The starting design was an antibody Fv directed at an inhibitor I9 domain-containing protein from Rhizoctonia solani. All structures and binding effects described here were computed rather than measured, and may be mistaken.

Target sequence: MARPPQATPTNLAAFIPCLSGTGIPNSYLVKLKASANLDQHLVSVQAQYHNDSPPFVLQYKFNPDLINGYSASMGQSVLKRLQKRSDVEAIYQTCK

Starting heavy and light variable domains: VH: EVQLVQSGAEVKKPGASVKVSCKASGYTFIAFDIYWVRQAPGQGLEWIGEIMPENGSTNFNEKFKSRATLTVDTSTSTAYLELSSLRSEDTAVYYCARLASGDYWGQGTLVTVSS VL: DIQMTQSPSSLSASVGDRVTITCKASQNIIDSLAWFQQKPGKAPKGLIRSASTLESGVPSRFSGSGSGTDFTLTISSLQPEDFATYYCQQDYSDPTTFGQGTKVEIK

Computed backbone of the complex, before any changes:
Amino acid sequence: MARPPQATPTNLAAFIPCLSGTGIPNSYLVKLKASANLDQHLVSVQAQYHNDSPPFVLQYKFNPDLINGYSASMGQSVLKRLQKRSDVEAIYQTCK
Amino acid sequence: EVQLVQSGAEVKKPGASVKVSCKASGYTFIAFDIYWVRQAPGQGLEWIGEIMPENGSTNFNEKFKSRATLTVDTSTSTAYLELSSLRSEDTAVYYCARLASGDYWGQGTLVTVSS
Amino acid sequence: DIQMTQSPSSLSASVGDRVTITCKASQNIIDSLAWFQQKPGKAPKGLIRSASTLESGVPSRFSGSGSGTDFTLTISSLQPEDFATYYCQQDYSDPTTFGQGTKVEIK
């Protein structure tokens, strides 16, 4: 099956908007690269951006057997910072 | 208290390399990215790159990518910038910074490149 | 790269004056803009992040506004310690870039 789109190899993770319906503002699914440590990633991202406006807020972690990633709310500036992280494979806007 | 303390001033000849250290204290070092910025005399600020201490990953301004190396030593909570093939236009004050959950800068390191 | 253009390049003002500095981005950066203050021989100091959010410990006479491409830093009543150079910075796209600076001098 086709894998989710990935950013070009230049360090920028792909952003995939909600294509099948209405996107939920500021709500995203973050897929990490298979080699990335999810818990370690979240320690860093929460520490850095929990005080932003709007804040980074973890919604839930996926079962690692299914997807190495999580659901979170965040603002645009944090979204752009996450896209630049080498441990992030892709970011999807969640749909209603 | 969060502190970033940088190594002292350097005088270099063209073609040499310089390595600037940035020792962090007062916070969980691996949790926060470290930015490197420079300022040539009488000029504005220029971003060099950033490093994620948790895994050593880096992003660079393309202008510096071929000559700059960013590393960390998590056991000493220290970040390093190495800039090679120095030229006179690399004369600047080099800063490290933590710019998330607060605003913290090192005191700056003057690097002078002259023959 | 996203170019950040500040206006004016310098200005002279008196204590108590209202000072306005503008910053224009070459493309839409939404609200990913920060303002920094720098005094001679010192590291920059963050004042505003995300266009309008005051950094901790920054006096309330500083305010930021704008979104998209046009941004403003306002000092409502200039104080002696505010004579400095001010920079805007975008962090929307790599490379992060700074404006050329605005020097605020005593009249």

Residues were numbered sequentially along each chain. The heavy CDR-H1 and CDR-H3 loops lay against the target helix carrying S44, A47 and Q48, holding it largely through hydrogen bonds involving backbone atoms. Acidic residues faced a basic patch on the target: heavy E50 paired with R81, heavy E54 with R85, light D91 with R81 and K84, and light D94 with K84. At the margins, light I30 rested on target Q76 and light Y92 on target K80.

Each candidate was built on the best design so far, termed the reference, and compared with it. Edits were carried forward only when the candidate became the new reference.

## Light R49W

What light R49W produced was weaker predicted binding to the target. The framework arginine had hydrogen-bonded to the backbone of target N51, whereas tryptophan found no stable partner. Light I30 also lost contact with target Q76. A long, flexible hydrogen-bond donor appeared to suit this polar loop better than a rigid ring.

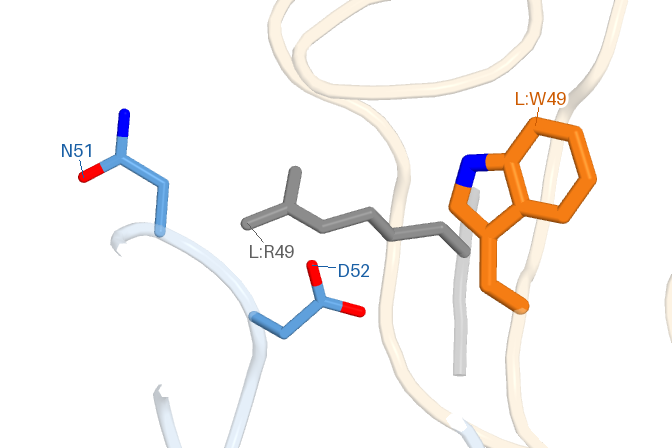
Light R49W near target N51 and D52, with the old side chain in gray, the new one in orange and target residues in blue. In every panel, a dashed line is a polar contact in that particular model; the text counts only contacts that most of the models share.

## Heavy F32I

The model suggested that heavy F32I left affinity lower than before. Isoleucine still lay against target A47 and Q48, but neighboring hydrogen bonds disappeared: that from the heavy A31 backbone to Q48, and those from the heavy S101 side chain to the A47 and Q48 backbone. A new bond between light S50 and target D52 did not compensate. The aromatic ring may have helped to position both heavy loops on the helix.

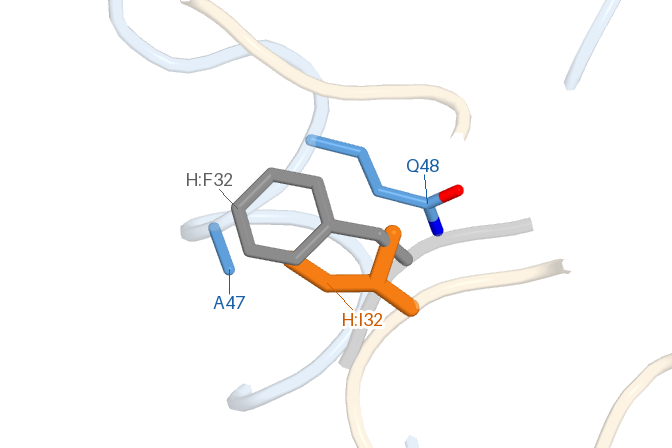
Heavy F32I beside target A47 and Q48.

## Heavy A31P

With heavy A31P, recognition of the target was predicted to improve. Proline preserved the backbone hydrogen bonds to target S44 and Q48 and added contact between its ring and S44. Because proline restricts the backbone, it may also have steadied CDR-H1 in its bound shape. This candidate became the reference.

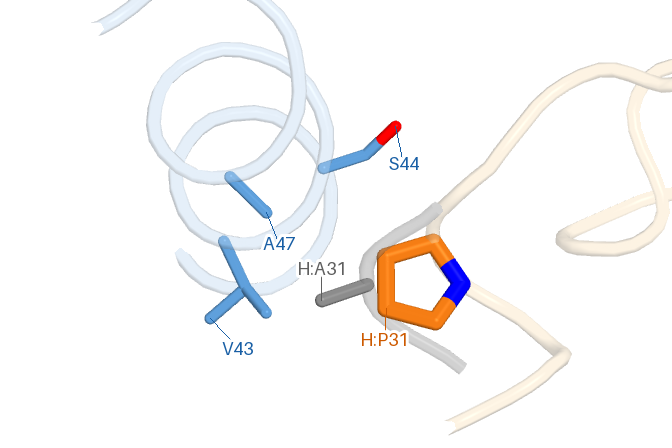
Heavy A31P beside target V43, S44 and A47.

## Light S50T

Light S50T produced essentially unaltered binding in the prediction. In the reference, this CDR-L2 serine hydrogen-bonded to target S77, while threonine only grazed target S53 and S77. A salt bridge between light R49 and target D52 was also lost. Neither interaction seemed to contribute much, and serine was retained.

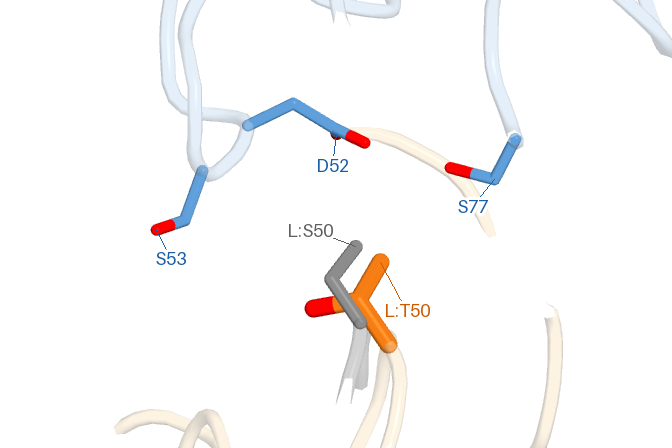
Light S50T near target D52, S53 and S77.

## Heavy N59D/light D94H

The model placed affinity far lower after heavy N59D/light D94H. The pair effectively moved a negative charge between chains: heavy D59 formed a salt bridge with target K84, while light H94 gave up the aspartate's bridge to that lysine and made only marginal contact. Heavy D33 gained a bridge to target R81, and heavy M52 came away from target R85. The salt bridges were perhaps not interchangeable, although neither edit was tested alone.

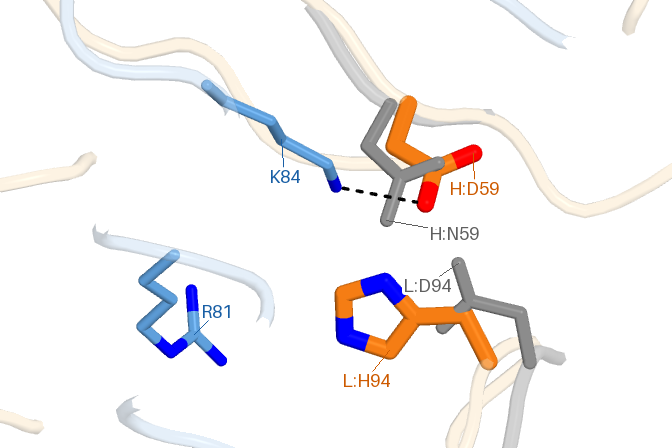
Light D94H and heavy N59D near target R81 and K84, with the old binder laid onto the new pose.

## Heavy E54M/light I30F

Under heavy E54M/light I30F, recognition was expected to continue about as before. The CDR-H2 glutamate had touched target Q40 and paired with target R85, but also sat close to the like charge of target D87. Methionine removed both attraction and repulsion and lay along target Q40, V43 and S44. Light F30 met target Q76 as isoleucine had. Offsetting effects could not be excluded, and neither edit was kept.

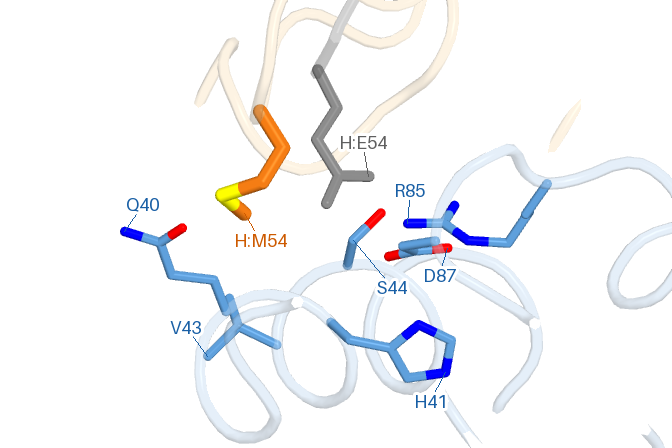
Heavy E54M among target Q40, V43, S44, R85 and D87.

## Heavy S57W

The result of heavy S57W was much weaker predicted binding. Serine had hydrogen-bonded to target S86, and tryptophan rested against the same residue without that bond. This small change in contacts did not explain so large a loss. The bulky indole may have been difficult to accommodate between CDR-H2 and the target's loops.

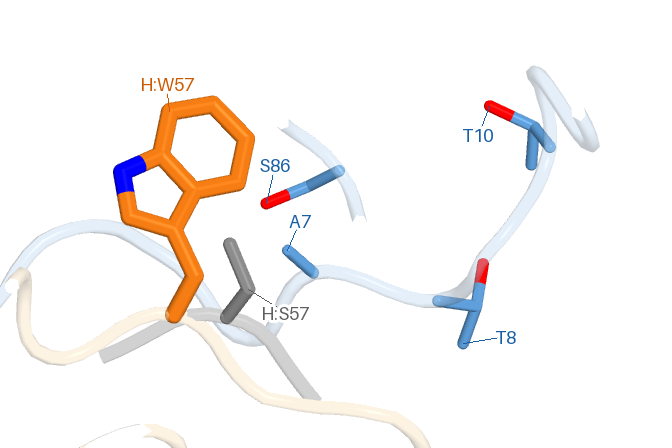
Heavy S57W near target A7, T8, T10 and S86.

## Light I30L

According to the model, light I30L left affinity where it was. Isoleucine had lain against target Q76, and leucine, with its branch one carbon farther out, only brushed it. Close hydrophobic contact with this polar residue therefore seemed to matter little at this position. The reference stood.

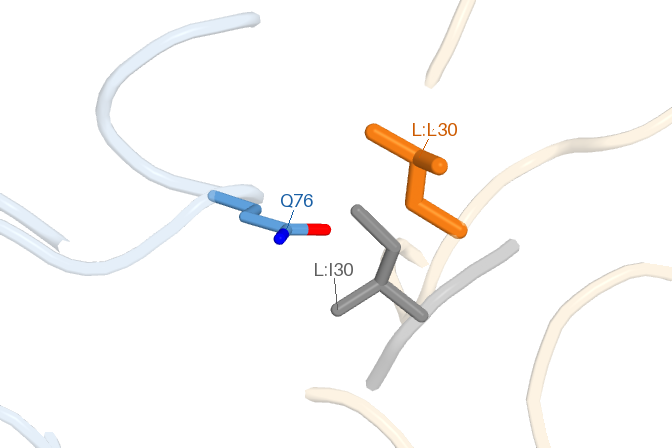
Light I30L beside target Q76.

## Light I30N/S32V

Recognition was predicted to improve when light I30N/S32V was introduced. Asparagine replaced a nonpolar contact with a hydrogen bond to target Q76, a natural pairing of amides. Valine settled against target Q76 and S77, which serine had scarcely reached, and heavy A100 gained contact with target Y49. CDR-L1 thus appeared to fit the start of this helix more closely, although the benefit could not be assigned to either edit. The candidate became the reference.

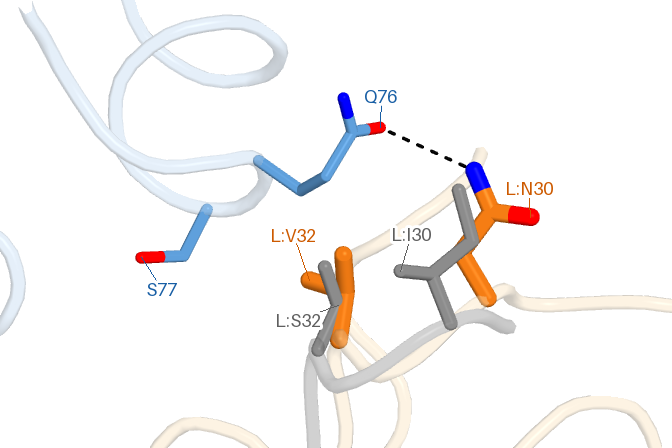
Light S32V and I30N beside target Q76 and S77.

## Light D31F

What light D31F yielded was far weaker computed binding. Both aspartate and phenylalanine made only glancing contact with target Q76. Light N30 pressed closer to Q76, while heavy A100 lost its contact with target Y49. These modest changes did not account for the outcome. The aspartate may have supported the loop's shape or favored the approach to a basic surface.

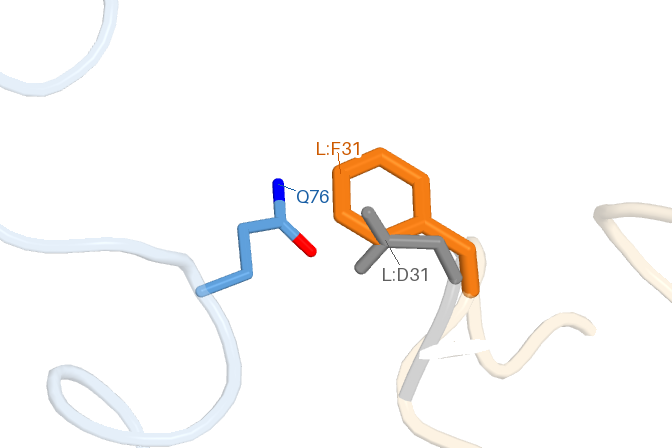
Light D31F near target Q76.

## Heavy E54R

The model indicated that heavy E54R left affinity far lower than before. Glutamate had hydrogen-bonded to target S44 and, through its backbone, to target Q40, besides pairing with target R85. With arginine, the complex could not be placed reliably, so no new contacts could be assigned. Since neutral methionine had been tolerated in a paired edit, a long, positive side chain near R85 was the likelier problem than loss of the acid.

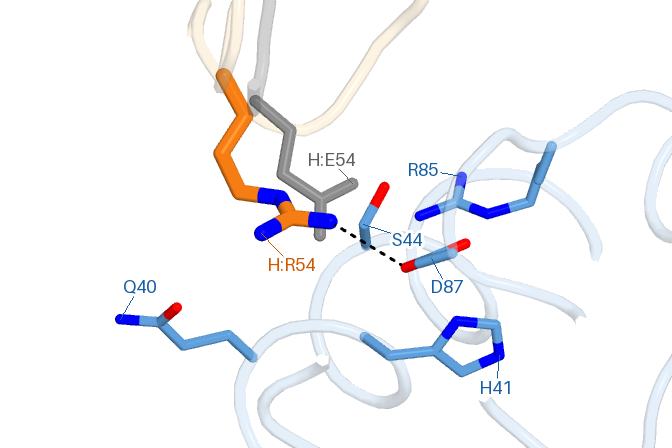
Heavy E54R with target Q40, H41, S44, R85 and D87.

## Heavy S101G/light T53V

With heavy S101G/light T53V, predicted recognition remained about the same. Glycine could not reproduce the serine side chain's bonds to the backbone of target A47 and Q48, but it preserved the main-chain bond with Q48. Light V53 touched target S53 as threonine had. Neither hydroxyl seemed essential, which also suggested that losing the heavy S101 bonds was not the whole explanation for heavy F32I. The pair was not adopted.

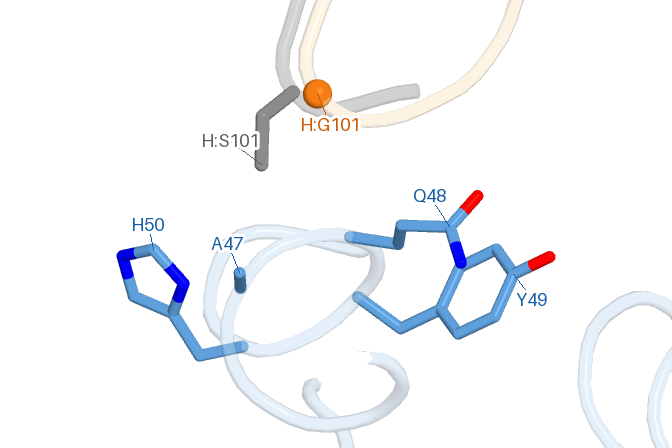
Heavy S101G beside target A47, Q48, Y49 and H50.

## Light D91G

Light D91G resulted in much weaker predicted binding. The CDR-L3 aspartate had bridged both R81 and K84, which lie about a turn apart on the target helix. Glycine made no lasting contact, and the binder shifted its pose. This single edit pointed to the carboxylate as an anchor of the interface, although glycine's flexibility may have added to the loss.

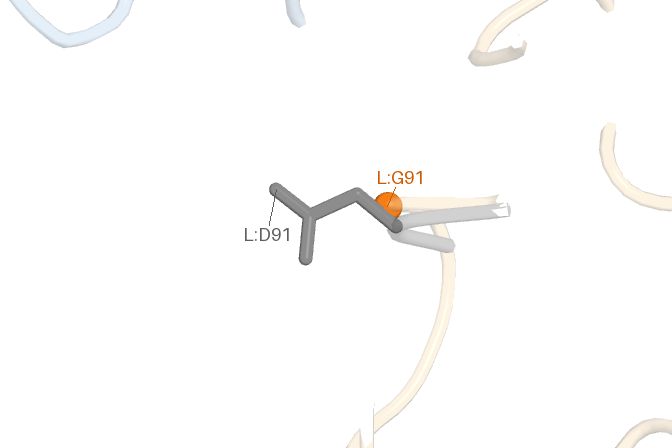
Light D91G, with the old binder laid onto the new pose and no target residue near enough to be drawn.

## Heavy Y35R/light Y92W

Modelled affinity fell sharply with heavy Y35R/light Y92W. Heavy Y35 had both hydrogen-bonded to target R81 and lain against it, whereas arginine brought a like charge alongside. Light W92 maintained the contact with target K80. Heavy D33 gained a salt bridge to R81, but heavy S101 and light N30 traded side-chain hydrogen bonds for simple contact with target Q48 and Q76, respectively. Repulsion at R81 was a plausible cause, though the edits were not separated.

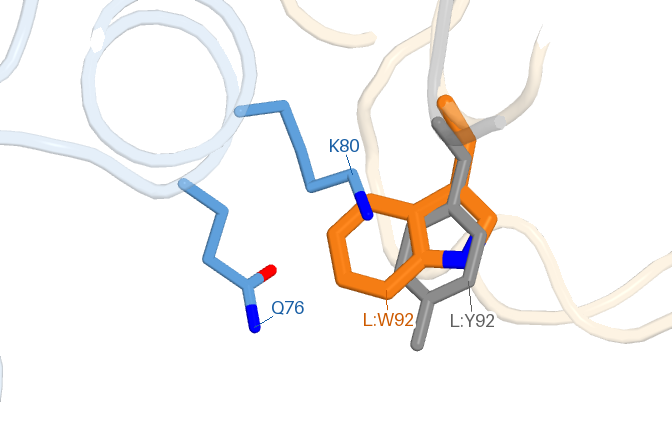
Light Y92W near target Q76 and K80.

## Light S50N

Recognition was expected to be largely unaffected by light S50N. Serine lay only loosely against target S53 and S77 in this reference. Asparagine hydrogen-bonded to target D52, S77 and the S53 backbone, and light R49 bonded to the target N51 backbone. The added bonds brought no clear gain, possibly because they merely replaced bonds to water. Serine was again retained.

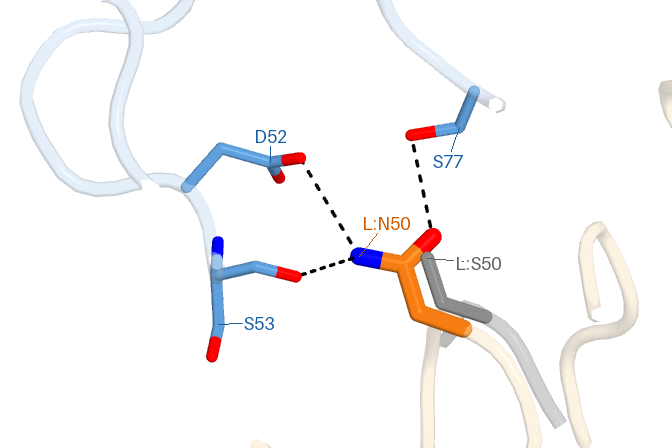
Light S50N among target D52, S53 and S77.

## Heavy E54G

Heavy E54G gave virtually unchanged predicted binding. Glycine lost the hydrogen bonds to target Q40 and S44 and the salt bridge to target R85, leaving only slight contact with Q40. It also removed the repulsion from target D87, which may have offset those losses. Together with the methionine and arginine candidates, this suggested that the position tolerated neutral residues but not a large positive one. Glutamate stayed in the reference.

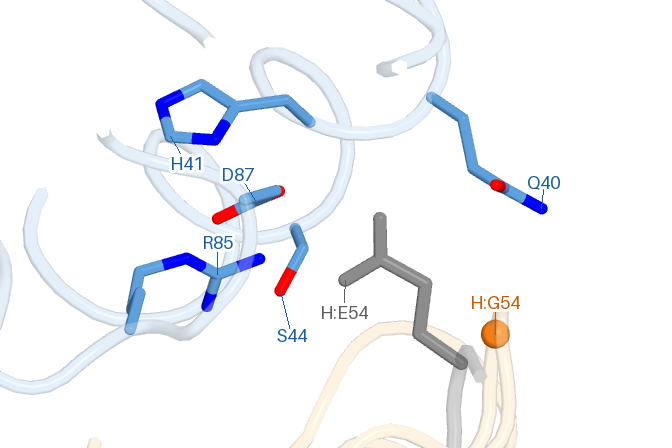
Heavy E54G near target Q40, H41, S44, R85 and D87.

## Heavy N55L

The model suggested that heavy N55L left affinity higher than before. Asparagine had hardly reached target S86, whereas leucine lay against target R85 and D87. Heavy M52 gained contact with target K84 and heavy E54 with target S44, while heavy S57 lost its hydrogen bond to S86. Charged side chains also contain nonpolar carbon segments, and covering these probably gave CDR-H2 a closer fit. This candidate became the reference.

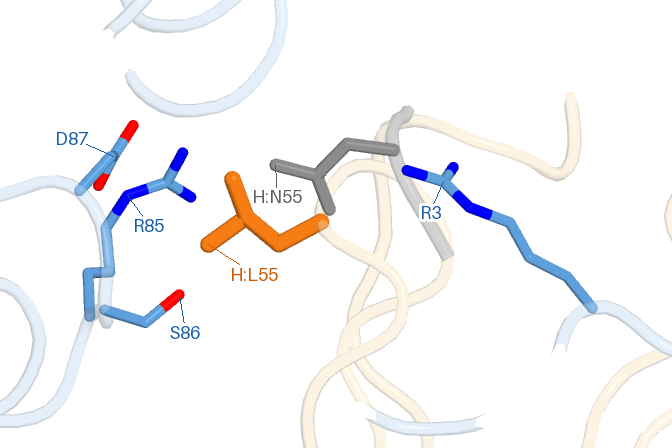
Heavy N55L among target R3, R85, S86 and D87.

## Heavy S57A

After heavy S57A, recognition was predicted to continue much as before. Serine now only skimmed target Q6 and S86, and alanine stayed in light contact with S86. Heavy N59 and light D91 gained hydrogen bonds involving target K84, while heavy M52 lost contact with K84 and heavy E54 its bond to target S44. Set beside the tryptophan result, this implied that small size mattered more than the hydroxyl. The edit was not kept.

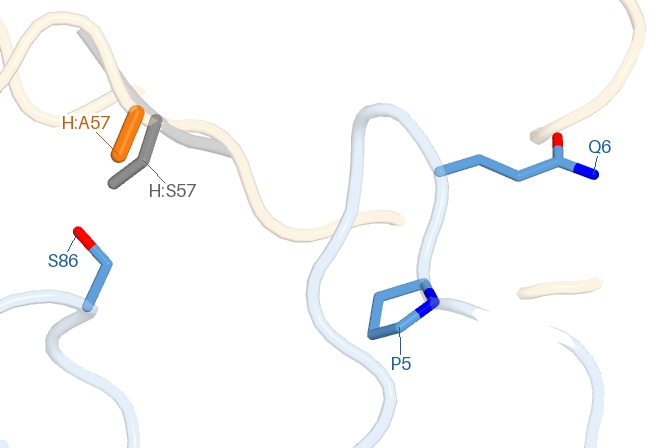
Heavy S57A near target P5, Q6 and S86.

## Final design

The best design combined heavy A31P/N55L with light I30N/S32V. Its predicted binding was far better than that of the starting design, and its interface was modelled with confidence.

Final sequences: VH: EVQLVQSGAEVKKPGASVKVSCKASGYTFIPFDIYWVRQAPGQGLEWIGEIMPELGSTNFNEKFKSRATLTVDTSTSTAYLELSSLRSEDTAVYYCARLASGDYWGQGTLVTVSS VL: DIQMTQSPSSLSASVGDRVTITCKASQNINDVLAWFQQKPGKAPKGLIRSASTLESGVPSRFSGSGSGTDFTLTISSLQPEDFATYYCQQDYSDPTTFGQGTKVEIK

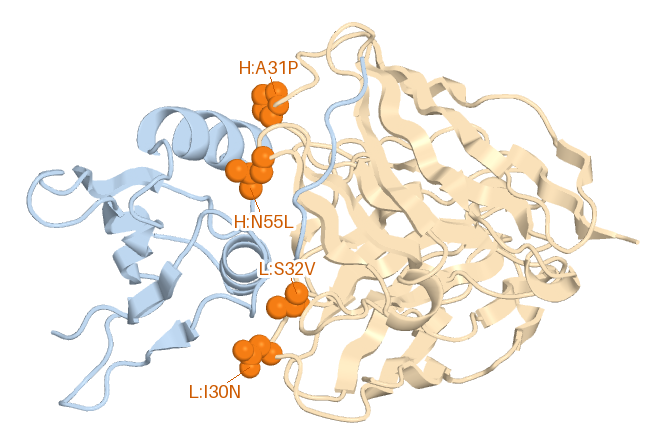
The final complex, with the target in pale blue, the binder in pale orange and side chains that differ from the start as orange spheres.

The final model also placed the target's N-terminal segment along CDR-H2 and the adjoining framework, with main-chain bonds from heavy G56 to target Q6 and from heavy V72 to target R3. The importance of these contacts was not isolated.

Overall, the predictions favored an acidic, hydrogen-bonding surface opposite target R81 and K84. The evidence was clearest for light D91, less direct for light D94 and heavy Y35, and limited to modelled salt bridges for heavy D33 and E50. Against the target's S44–Q48 helix, they favored proline at heavy 31 and phenylalanine at heavy 32, with the backbone hydrogen bonds intact. At the edges, they favored leucine at heavy 55 over target R85 and D87, the combination of light N30 and V32 at target Q76 and S77, and arginine at light 49 beside target N51.

Light 50 accepted several small polar residues, and heavy 54 accepted neutral ones, without predicted gain. The changes to avoid, on these predictions, were removal of the acidic anchor at light 91, arginine facing the basic patch at heavy 54 and probably heavy 35, and large aromatic side chains at heavy 57, light 31 or light 49.